The target is human ENPP4, an ectonucleotide pyrophosphatase/phosphodiesterase, with the sequence: LPPKLLLVSFDGFRADYLKNYEFPHLQNFIKEGVLVEHVKNVFITKTFPNHYSIVTGLYEESHGIVANSMYDAVTKKHFSDSNDKDPFWWNEAVPIWVTNQLQENRSSAAAMWPGTDVPIHDTISSYFMNYNSSVSFEERLNNITMWLNNSNPPVTFATLYWEEPDASGHKYGPEDKENMSRVLKKIDDLIGDLVQRLKMLGLWENLNVIITSDHGMTQCSQDRLINLDSCIDHSYYTLIDLSPVAAILPKINRTEVYNKLKNCSPHMNVYLKEDIPNRFYYQHNDRIQPIILVADEGWTIVLNESSQKLGDHGYDNSLPSMHPFLAAHGPAFHKGYKHSTINIVDIYPMMCHILGLKPHPNNGTFGHTKCLLVDQWCI

The starting binder is a nanobody of 125 residues: EVQLVESGGGVVQPGRSLRLSCAASGFTFDDYAMHWVRQAPGKGLEWIGNIYHSGSTFYNPSLKSLVTISRDDSTNTLYLQMNSLRAEDTAIYYCARGYTVYFRSGDYQTKFDYWGKGTLVTVSS

The predicted pose of the binder on its target:
Amino acid sequence: LPPKLLLVSFDGFRADYLKNYEFPHLQNFIKEGVLVEHVKNVFITKTFPNHYSIVTGLYEESHGIVANSMYDAVTKKHFSDSNDKDPFWWNEAVPIWVTNQLQENRSSAAAMWPGTDVPIHDTISSYFMNYNSSVSFEERLNNITMWLNNSNPPVTFATLYWEEPDASGHKYGPEDKENMSRVLKKIDDLIGDLVQRLKMLGLWENLNVIITSDHGMTQCSQDRLINLDSCIDHSYYTLIDLSPVAAILPKINRTEVYNKLKNCSPHMNVYLKEDIPNRFYYQHNDRIQPIILVADEGWTIVLNESSQKLGDHGYDNSLPSMHPFLAAHGPAFHKGYKHSTINIVDIYPMMCHILGLKPHPNNGTFGHTKCLLVDQWCI
Amino acid sequence: EVQLVESGGGVVQPGRSLRLSCAASGFTFDDYAMHWVRQAPGKGLEWIGNIYHSGSTFYNPSLKSLVTISRDDSTNTLYLQMNSLRAEDTAIYYCARGYTVYFRSGDYQTKFDYWGKGTLVTVSS
């Protein structure tokens, strides 16, 4: 039988939610599989970049999805959630579903994973859903399981994306225990439904399942705002992205714009592109703007002084609050094994190994994840 | 049936303070964000601010120093405290129930599904 893999993301699932809330279904999943308690994601810690890093094994500068909002000065193209379909943005890398789709006697399927409704290198999964946040988890799961069970050539790699707990994390903030407990209980029920559905369809024993996320969430406050308009006139720059990492395209001399911004707030770091810390691996792409502003954790960069987010993400990827987890179950994985930390880019070469795919050049390290796998010597 | 009823409006002299109330019924008040919006004569709607069930408040930056929004979940009542009133604050003041949709991009959009009839505040000497 060809190996099969389902990759599931619950957006914004902070790693320490596992310790601070009850997840009977997820804990049963982990008990019979593996857990990585802490996944160090890529900077910036935003949804589109990190989902693409999972499936390419590349840092953002290398795969070209460097933020949720981007601008290319040569082509004059703009990328956003509502304007993400141009293959131009995605073609700087080859995601695993493209590599899998191109194998003889295999296909790929996707339920809402970022980028899966775009033809990348002229290739799109045989089965996919156009993104629509109104489609229920149950419908996404029904499509994925139907495609895994009834396709010719067989679907061997599938993705499933869900918007929670990210949306609720923005709405309530991670410190709102009452509301986050209700939200996270609902997510655990969805995980239970997923496992039960796979068992009922006879898929569970021969399917590898990875449950992970792209980033965490930190608490924001009206007391922690950085008002950009107080420091610099709008006429001096074009704003490509705002918070917590602002992307600034100067309209005048770059040094003059930098000097106006550098003392704006003690709670914000201002970087010329060449001065961005090397540990971010966030410098060598034309889509990264000449000046970026990085707010301290829990601080929000605003124009005219309003933000209705009580939680946010996108901050420094060294912050534990920005890190998700990874859990996995299936014939490729050990049972009852816990691992402390991997890098999010390490997931890609592991998935390629499970599927028997030759990975493209990437930033992941297979050795970091080999102890999760039954077919590897872990010493 | 959802109902929102504003009260406390009237004629007030410049420089004075005024507290508006909004009585809510027909829904679980403490599950919703509540908003204040005003409309000056001949002008469009101007959002004043909101308050979430958690007590967190957000304000229109141009009004932030002049207003305070609070709520009492035990009485299902929303309040707007306005200070140092000016003639330009003359408006109909509306209470609104809202909800905010948060997108995967981190953007959000606030929608209002129920409004009160409004209460008139006239600031004149």

Residues are numbered sequentially along each chain, without an antibody numbering scheme. The site on the target includes helical residues such as Ala167, His170, Lys171 and Tyr172, a loop from Asn304 to Leu310, the acidic pair Asp81 and Asp84, and the aromatic residues Phe48, Tyr131 and Tyr161. No experiments stand behind the structures or binding outcomes described here; all are computed predictions.

## Round 1: Positions 53, 107 and 108

His53→Glu + Asp107→Glu + Tyr108→Trp does essentially nothing for predicted binding, which remains poor. The mutations add an acid to the binder's CDR2 loop, and lengthen an acid and enlarge a ring in CDR3. Neither version can be placed reliably on the target, and the starting sequence remains the working design.

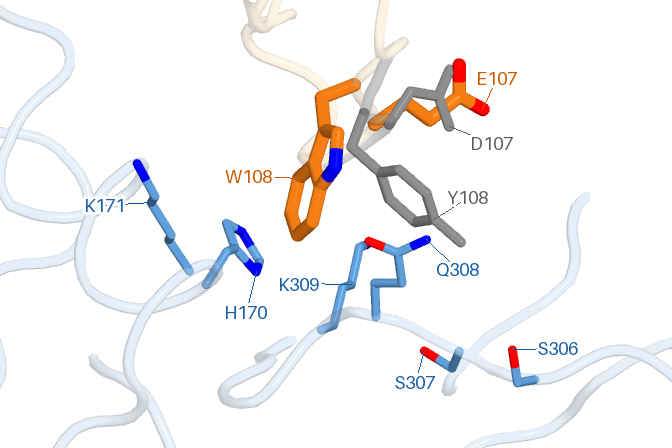
Tyr108→Trp and Asp107→Glu are shown with old side chains in gray, new ones in orange, and target residues including Lys171, Gln308 and Lys309 in blue. In every panel, a dashed line is a polar contact in that particular model; the text counts only contacts that most of the models share.

## Round 2: Position 57

The Thr57→Lys form is predicted to grip the target just as poorly as the working design. A long, positive side chain in CDR2 leaves the binding arrangement unresolved, and the mutation is dropped.

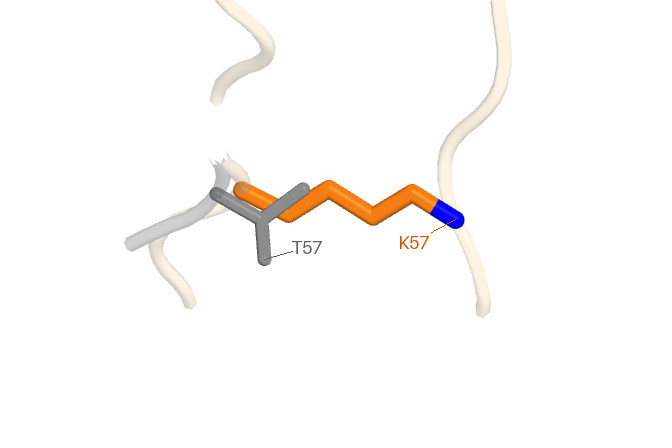
Thr57→Lys is shown, with no target residue near enough to draw.

## Round 3: Positions 53 and 58

With His53→Asn + Phe58→Met, computed affinity shows no departure from the working design. Two CDR2 rings give way to a small amide and a flexible thioether, but no dependable contacts emerge. Neither mutation is kept.

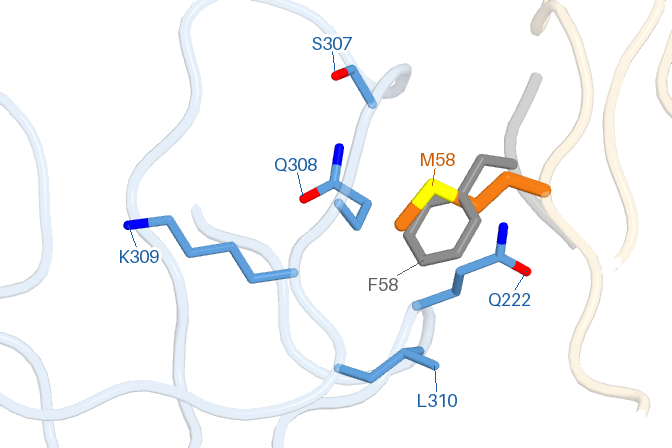
Phe58→Met is shown with target Gln222 and Ser307 through Leu310.

## Round 4: Position 103

For the Phe103→Leu variant, poor binding is expected to persist unchanged. This CDR3 position stays hydrophobic while losing its ring, and the binder's placement stays uncertain. The starting sequence is retained.

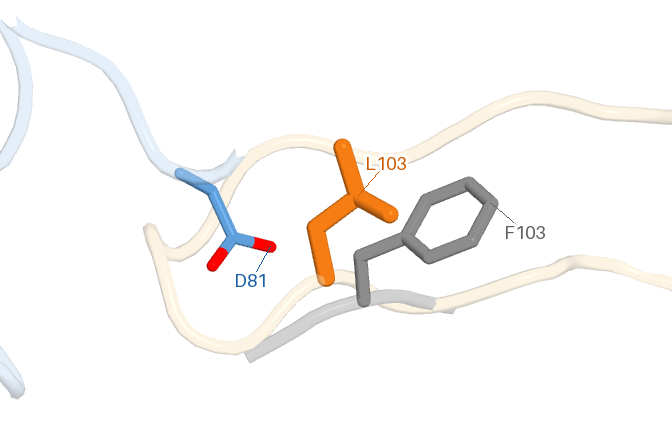
Phe103→Leu is shown with target Asp81.

## Round 5: Positions 53 and 107

His53→Glu + Asp107→Glu slightly improves predicted binding, and the pair enters the working design. The complex is still too uncertain for contacts to explain the gain. This variant differs from that of round 1 only in keeping binder Tyr108, which tentatively suggests that tyrosine suits that position better than the bulkier tryptophan.

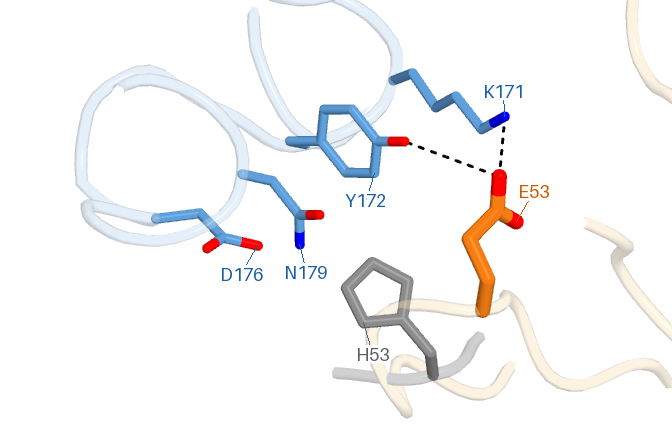
His53→Glu is shown with target Lys171, Tyr172, Asp176 and Asn179.

## Round 6: Positions 52 and 105

The Tyr52→Asp + Ser105→Tyr form is predicted to hold the target less tightly than the working design. CDR2 trades an aromatic surface for a short acid, while CDR3 gains a large ring. Either could be costly, but without a trustworthy structure the cause is unresolved. Both are discarded.

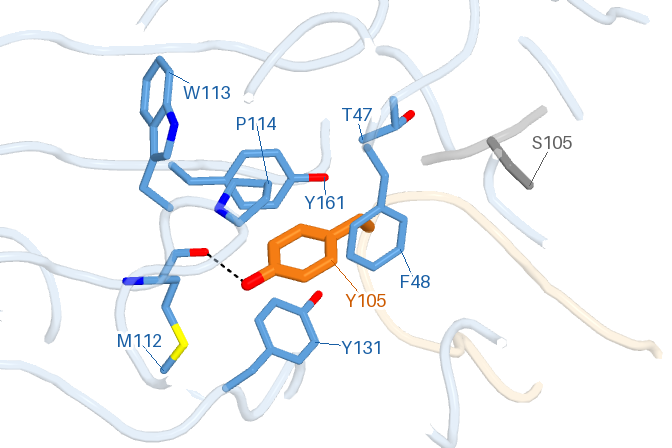
Ser105→Tyr is shown with target residues including Phe48, Tyr131 and Tyr161, the old binder superimposed on the new pose.

## Round 7: Positions 50, 54, 102 and 104

With Asn50→His + Ser54→Asn + Tyr102→Glu + Arg104→Ile, computed affinity declines from that of the working design. Alongside the two CDR2 changes, CDR3 loses a ring and a positive charge and gains an acid. No reliable contacts identify which change matters, and none is carried forward.

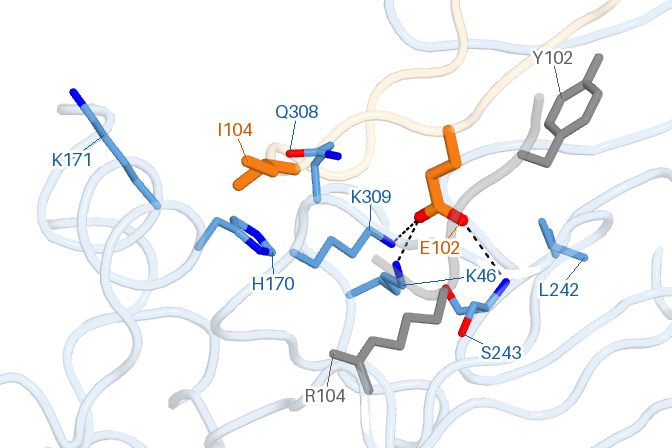
Arg104→Ile and Tyr102→Glu are shown with target residues including Lys46, His170, Lys171 and Lys309, the old binder superimposed on the new pose.

## Round 8: Positions 57, 99, 102 and 103

For Thr57→His + Tyr99→Glu + Tyr102→Trp + Phe103→Leu, predicted binding improves greatly. Where the working design has no well-defined placement, this variant settles onto the target. In CDR3, Trp102 lies against target Ala167, His170, Lys171 and Lys309. Its broad indole ring plausibly suits this surface, because lysines offer long hydrocarbon stems as well as charged tips.

In CDR2, His57 makes a backbone hydrogen bond to target Gln222. Binder Leu103 only grazes target Asp81 and Asp166, and binder Glu99 makes no lasting contact. Trp102 is thus an attractive explanation, but no variant isolates it. All four mutations join the working design.

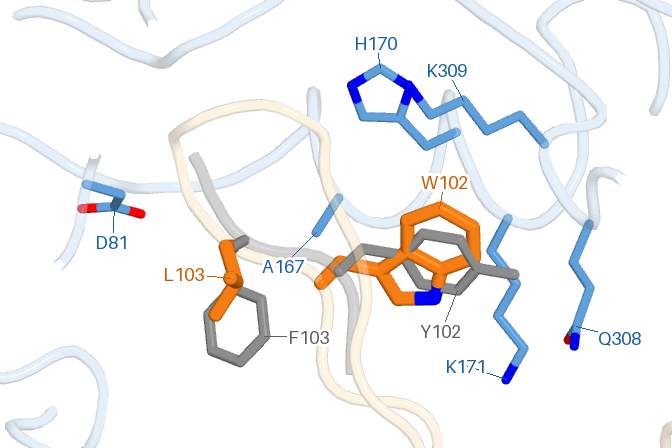
Tyr102→Trp and Phe103→Leu are shown with target Asp81, Ala167, His170, Lys171, Gln308 and Lys309.

## Round 9: Positions 56 and 57

Ser56→Asp + His57→Lys has essentially no effect on predicted binding. In CDR2, Asp56 rests against target Leu310, which the serine only brushes, while Lys57 loses the backbone hydrogen bond to target Gln222. The changes may offset each other, or both may be minor. The working design stands.

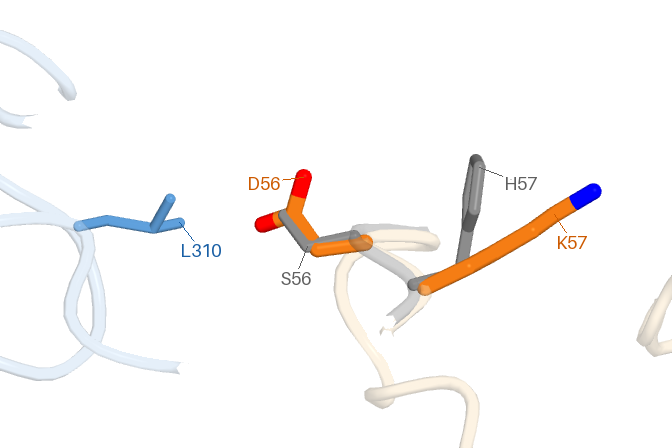
Ser56→Asp and His57→Lys are shown with target Leu310.

## Round 10: Positions 33, 54 and 107

The Ala33→Thr + Ser54→Thr + Glu107→Arg form is predicted to grip the target more tightly. The charge reversal in CDR3 exchanges one salt bridge for another: Glu107 pairs with target Lys309, whereas Arg107 pairs with target Asp81. Thr54 in CDR2, one methyl group larger than serine, gains packing against target Tyr172. Thr33 in CDR1 just reaches target Lys171, where alanine has no regular contact.

Other contacts adjust too. Binder Glu53 gains a hydrogen bond to target Tyr172, framework Trp47 meets target Gln308, and binder Tyr52 shifts its hydrogen bond with Gln308 to that residue's backbone. Binder Arg104 gives up its packing and backbone hydrogen bond with target Asp81. The gain cannot be assigned to one mutation, and all three are carried forward.

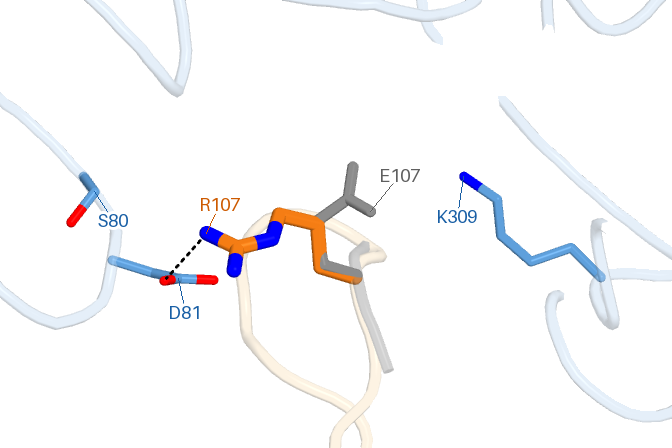
Glu107→Arg is shown with target Ser80, Asp81 and Lys309.

## Round 11: Position 111

With Lys111→Glu, computed affinity stays about level with the working design. Neither side chain at this CDR3 position keeps contact with the target. Elsewhere, target Asp81 loses contacts with binder Leu103, Ser105 and Arg107 but gains a salt bridge and backbone hydrogen bond from Arg104. Binder Tyr59 adds a backbone hydrogen bond to target Ser306. These exchanges appear to balance, and Lys111 is retained.

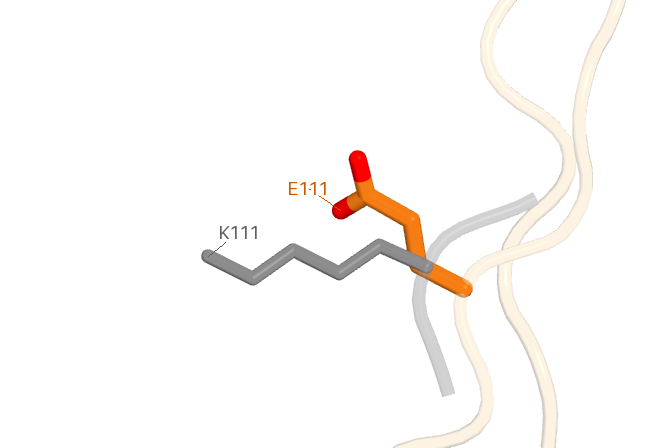
Lys111→Glu is shown, with no target residue close enough to include.

## Round 12: Position 57

For His57→Lys alone, binding is expected to remain about the same. In the current working design, binder His57 no longer has a steady target partner, and lysine finds none either. Framework Trp47 gains packing against target Ser306, while binder Arg104 comes near the like charge of target Lys85. The mutation is not adopted.

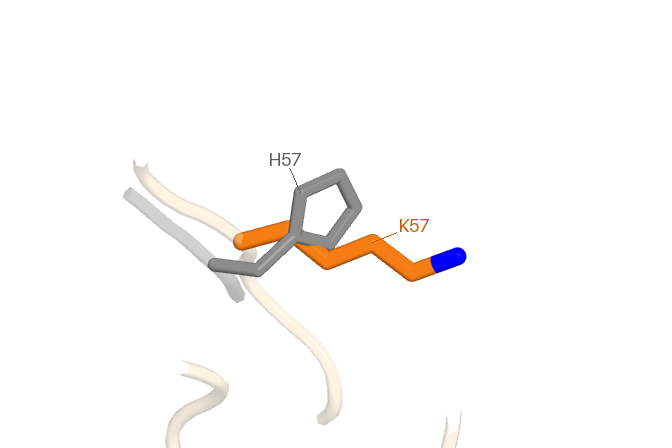
His57→Lys is shown, with no target residue within drawing range.

## Round 13: Positions 57 and 111

Combining His57→Lys + Lys111→Glu does essentially nothing to predicted binding. Neither position holds a target contact before or after. Binder Arg107 leaves target Asp81 for a salt bridge with target Asp241 and a hydrogen bond to target Ser69, suggesting that its long side chain can use alternative partners. The working design is unchanged.

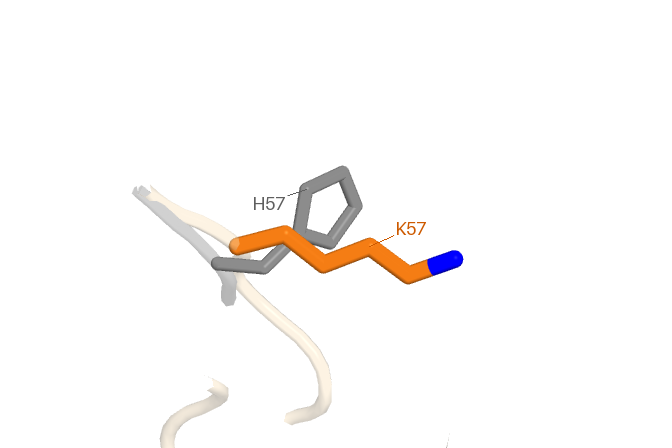
His57→Lys is shown in the double mutant, with no target residue near enough to draw.

## Round 14: Position 58

The Phe58→Glu form is predicted to grip the target far less tightly. In the working design, this CDR2 ring nestles against target Gln222, Ser307, Gln308 and Leu310; with glutamate, the binder no longer has a reliable placement. The likely reason is lost nonpolar packing, perhaps compounded by the cost of burying a charge. Phe58 stays.

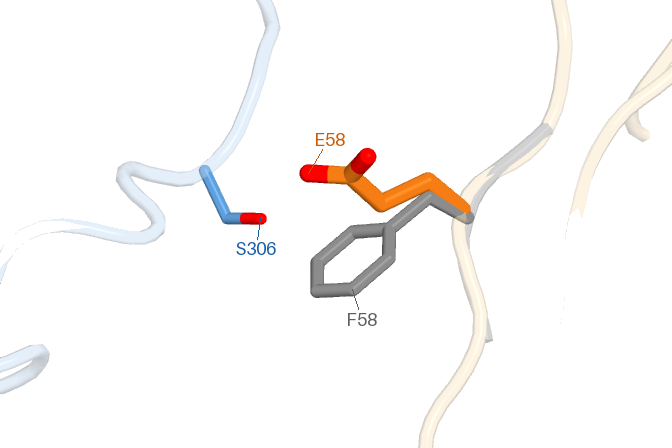
Phe58→Glu is shown with target Ser306, the old binder superimposed on the new pose.

## The resulting design

The best design overall is the one from round 10: EVQLVESGGGVVQPGRSLRLSCAASGFTFDDYTMHWVRQAPGKGLEWIGNIYETGSHFYNPSLKSLVTISRDDSTNTLYLQMNSLRAEDTAIYYCARGETVWLRSGRYQTKFDYWGKGTLVTVSS

It is predicted to bind far better than the starting nanobody, although the modelled interface carries only moderate confidence.

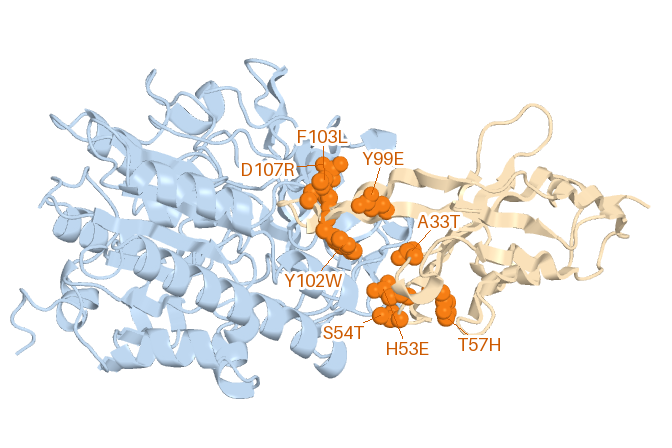
The final complex is shown with the target in pale blue, the binder in pale orange, and side chains that differ from the start as orange spheres.

## What the target wants

The predictions favor aromatic side chains against the target's Asn304–Leu310 loop and the neighboring helical residues. Binder Phe58 has the most direct support, from a single mutation. Trp102 spans the helical patch and target Lys309, and Tyr108 lies against target Gln308 and Lys309. Binder Asn50, Tyr52 and Tyr108 all hydrogen-bond to Gln308, while framework Trp47 and Pro61 add packing along the same loop.

Around these rings, the models favor complementary charges. Binder Glu53 pairs with target Lys171, with the small Thr54 against target Tyr172. Binder Arg107 pairs with target Asp81, which also meets the binder's hydrophobic Leu103 and small, polar Ser105. Binder Arg104 pairs with target Asp84 while lying against target Phe48, Tyr131 and Tyr161.

The clearest change to avoid is an acid in place of binder Phe58. The predictions also disfavor the combinations that remove Tyr52 while enlarging Ser105, or remove Arg104 while making position 102 acidic, though individual effects are not separated. Lysine at 57 and glutamate at 111, which lack steady target contacts, are tolerated but bring no predicted gain.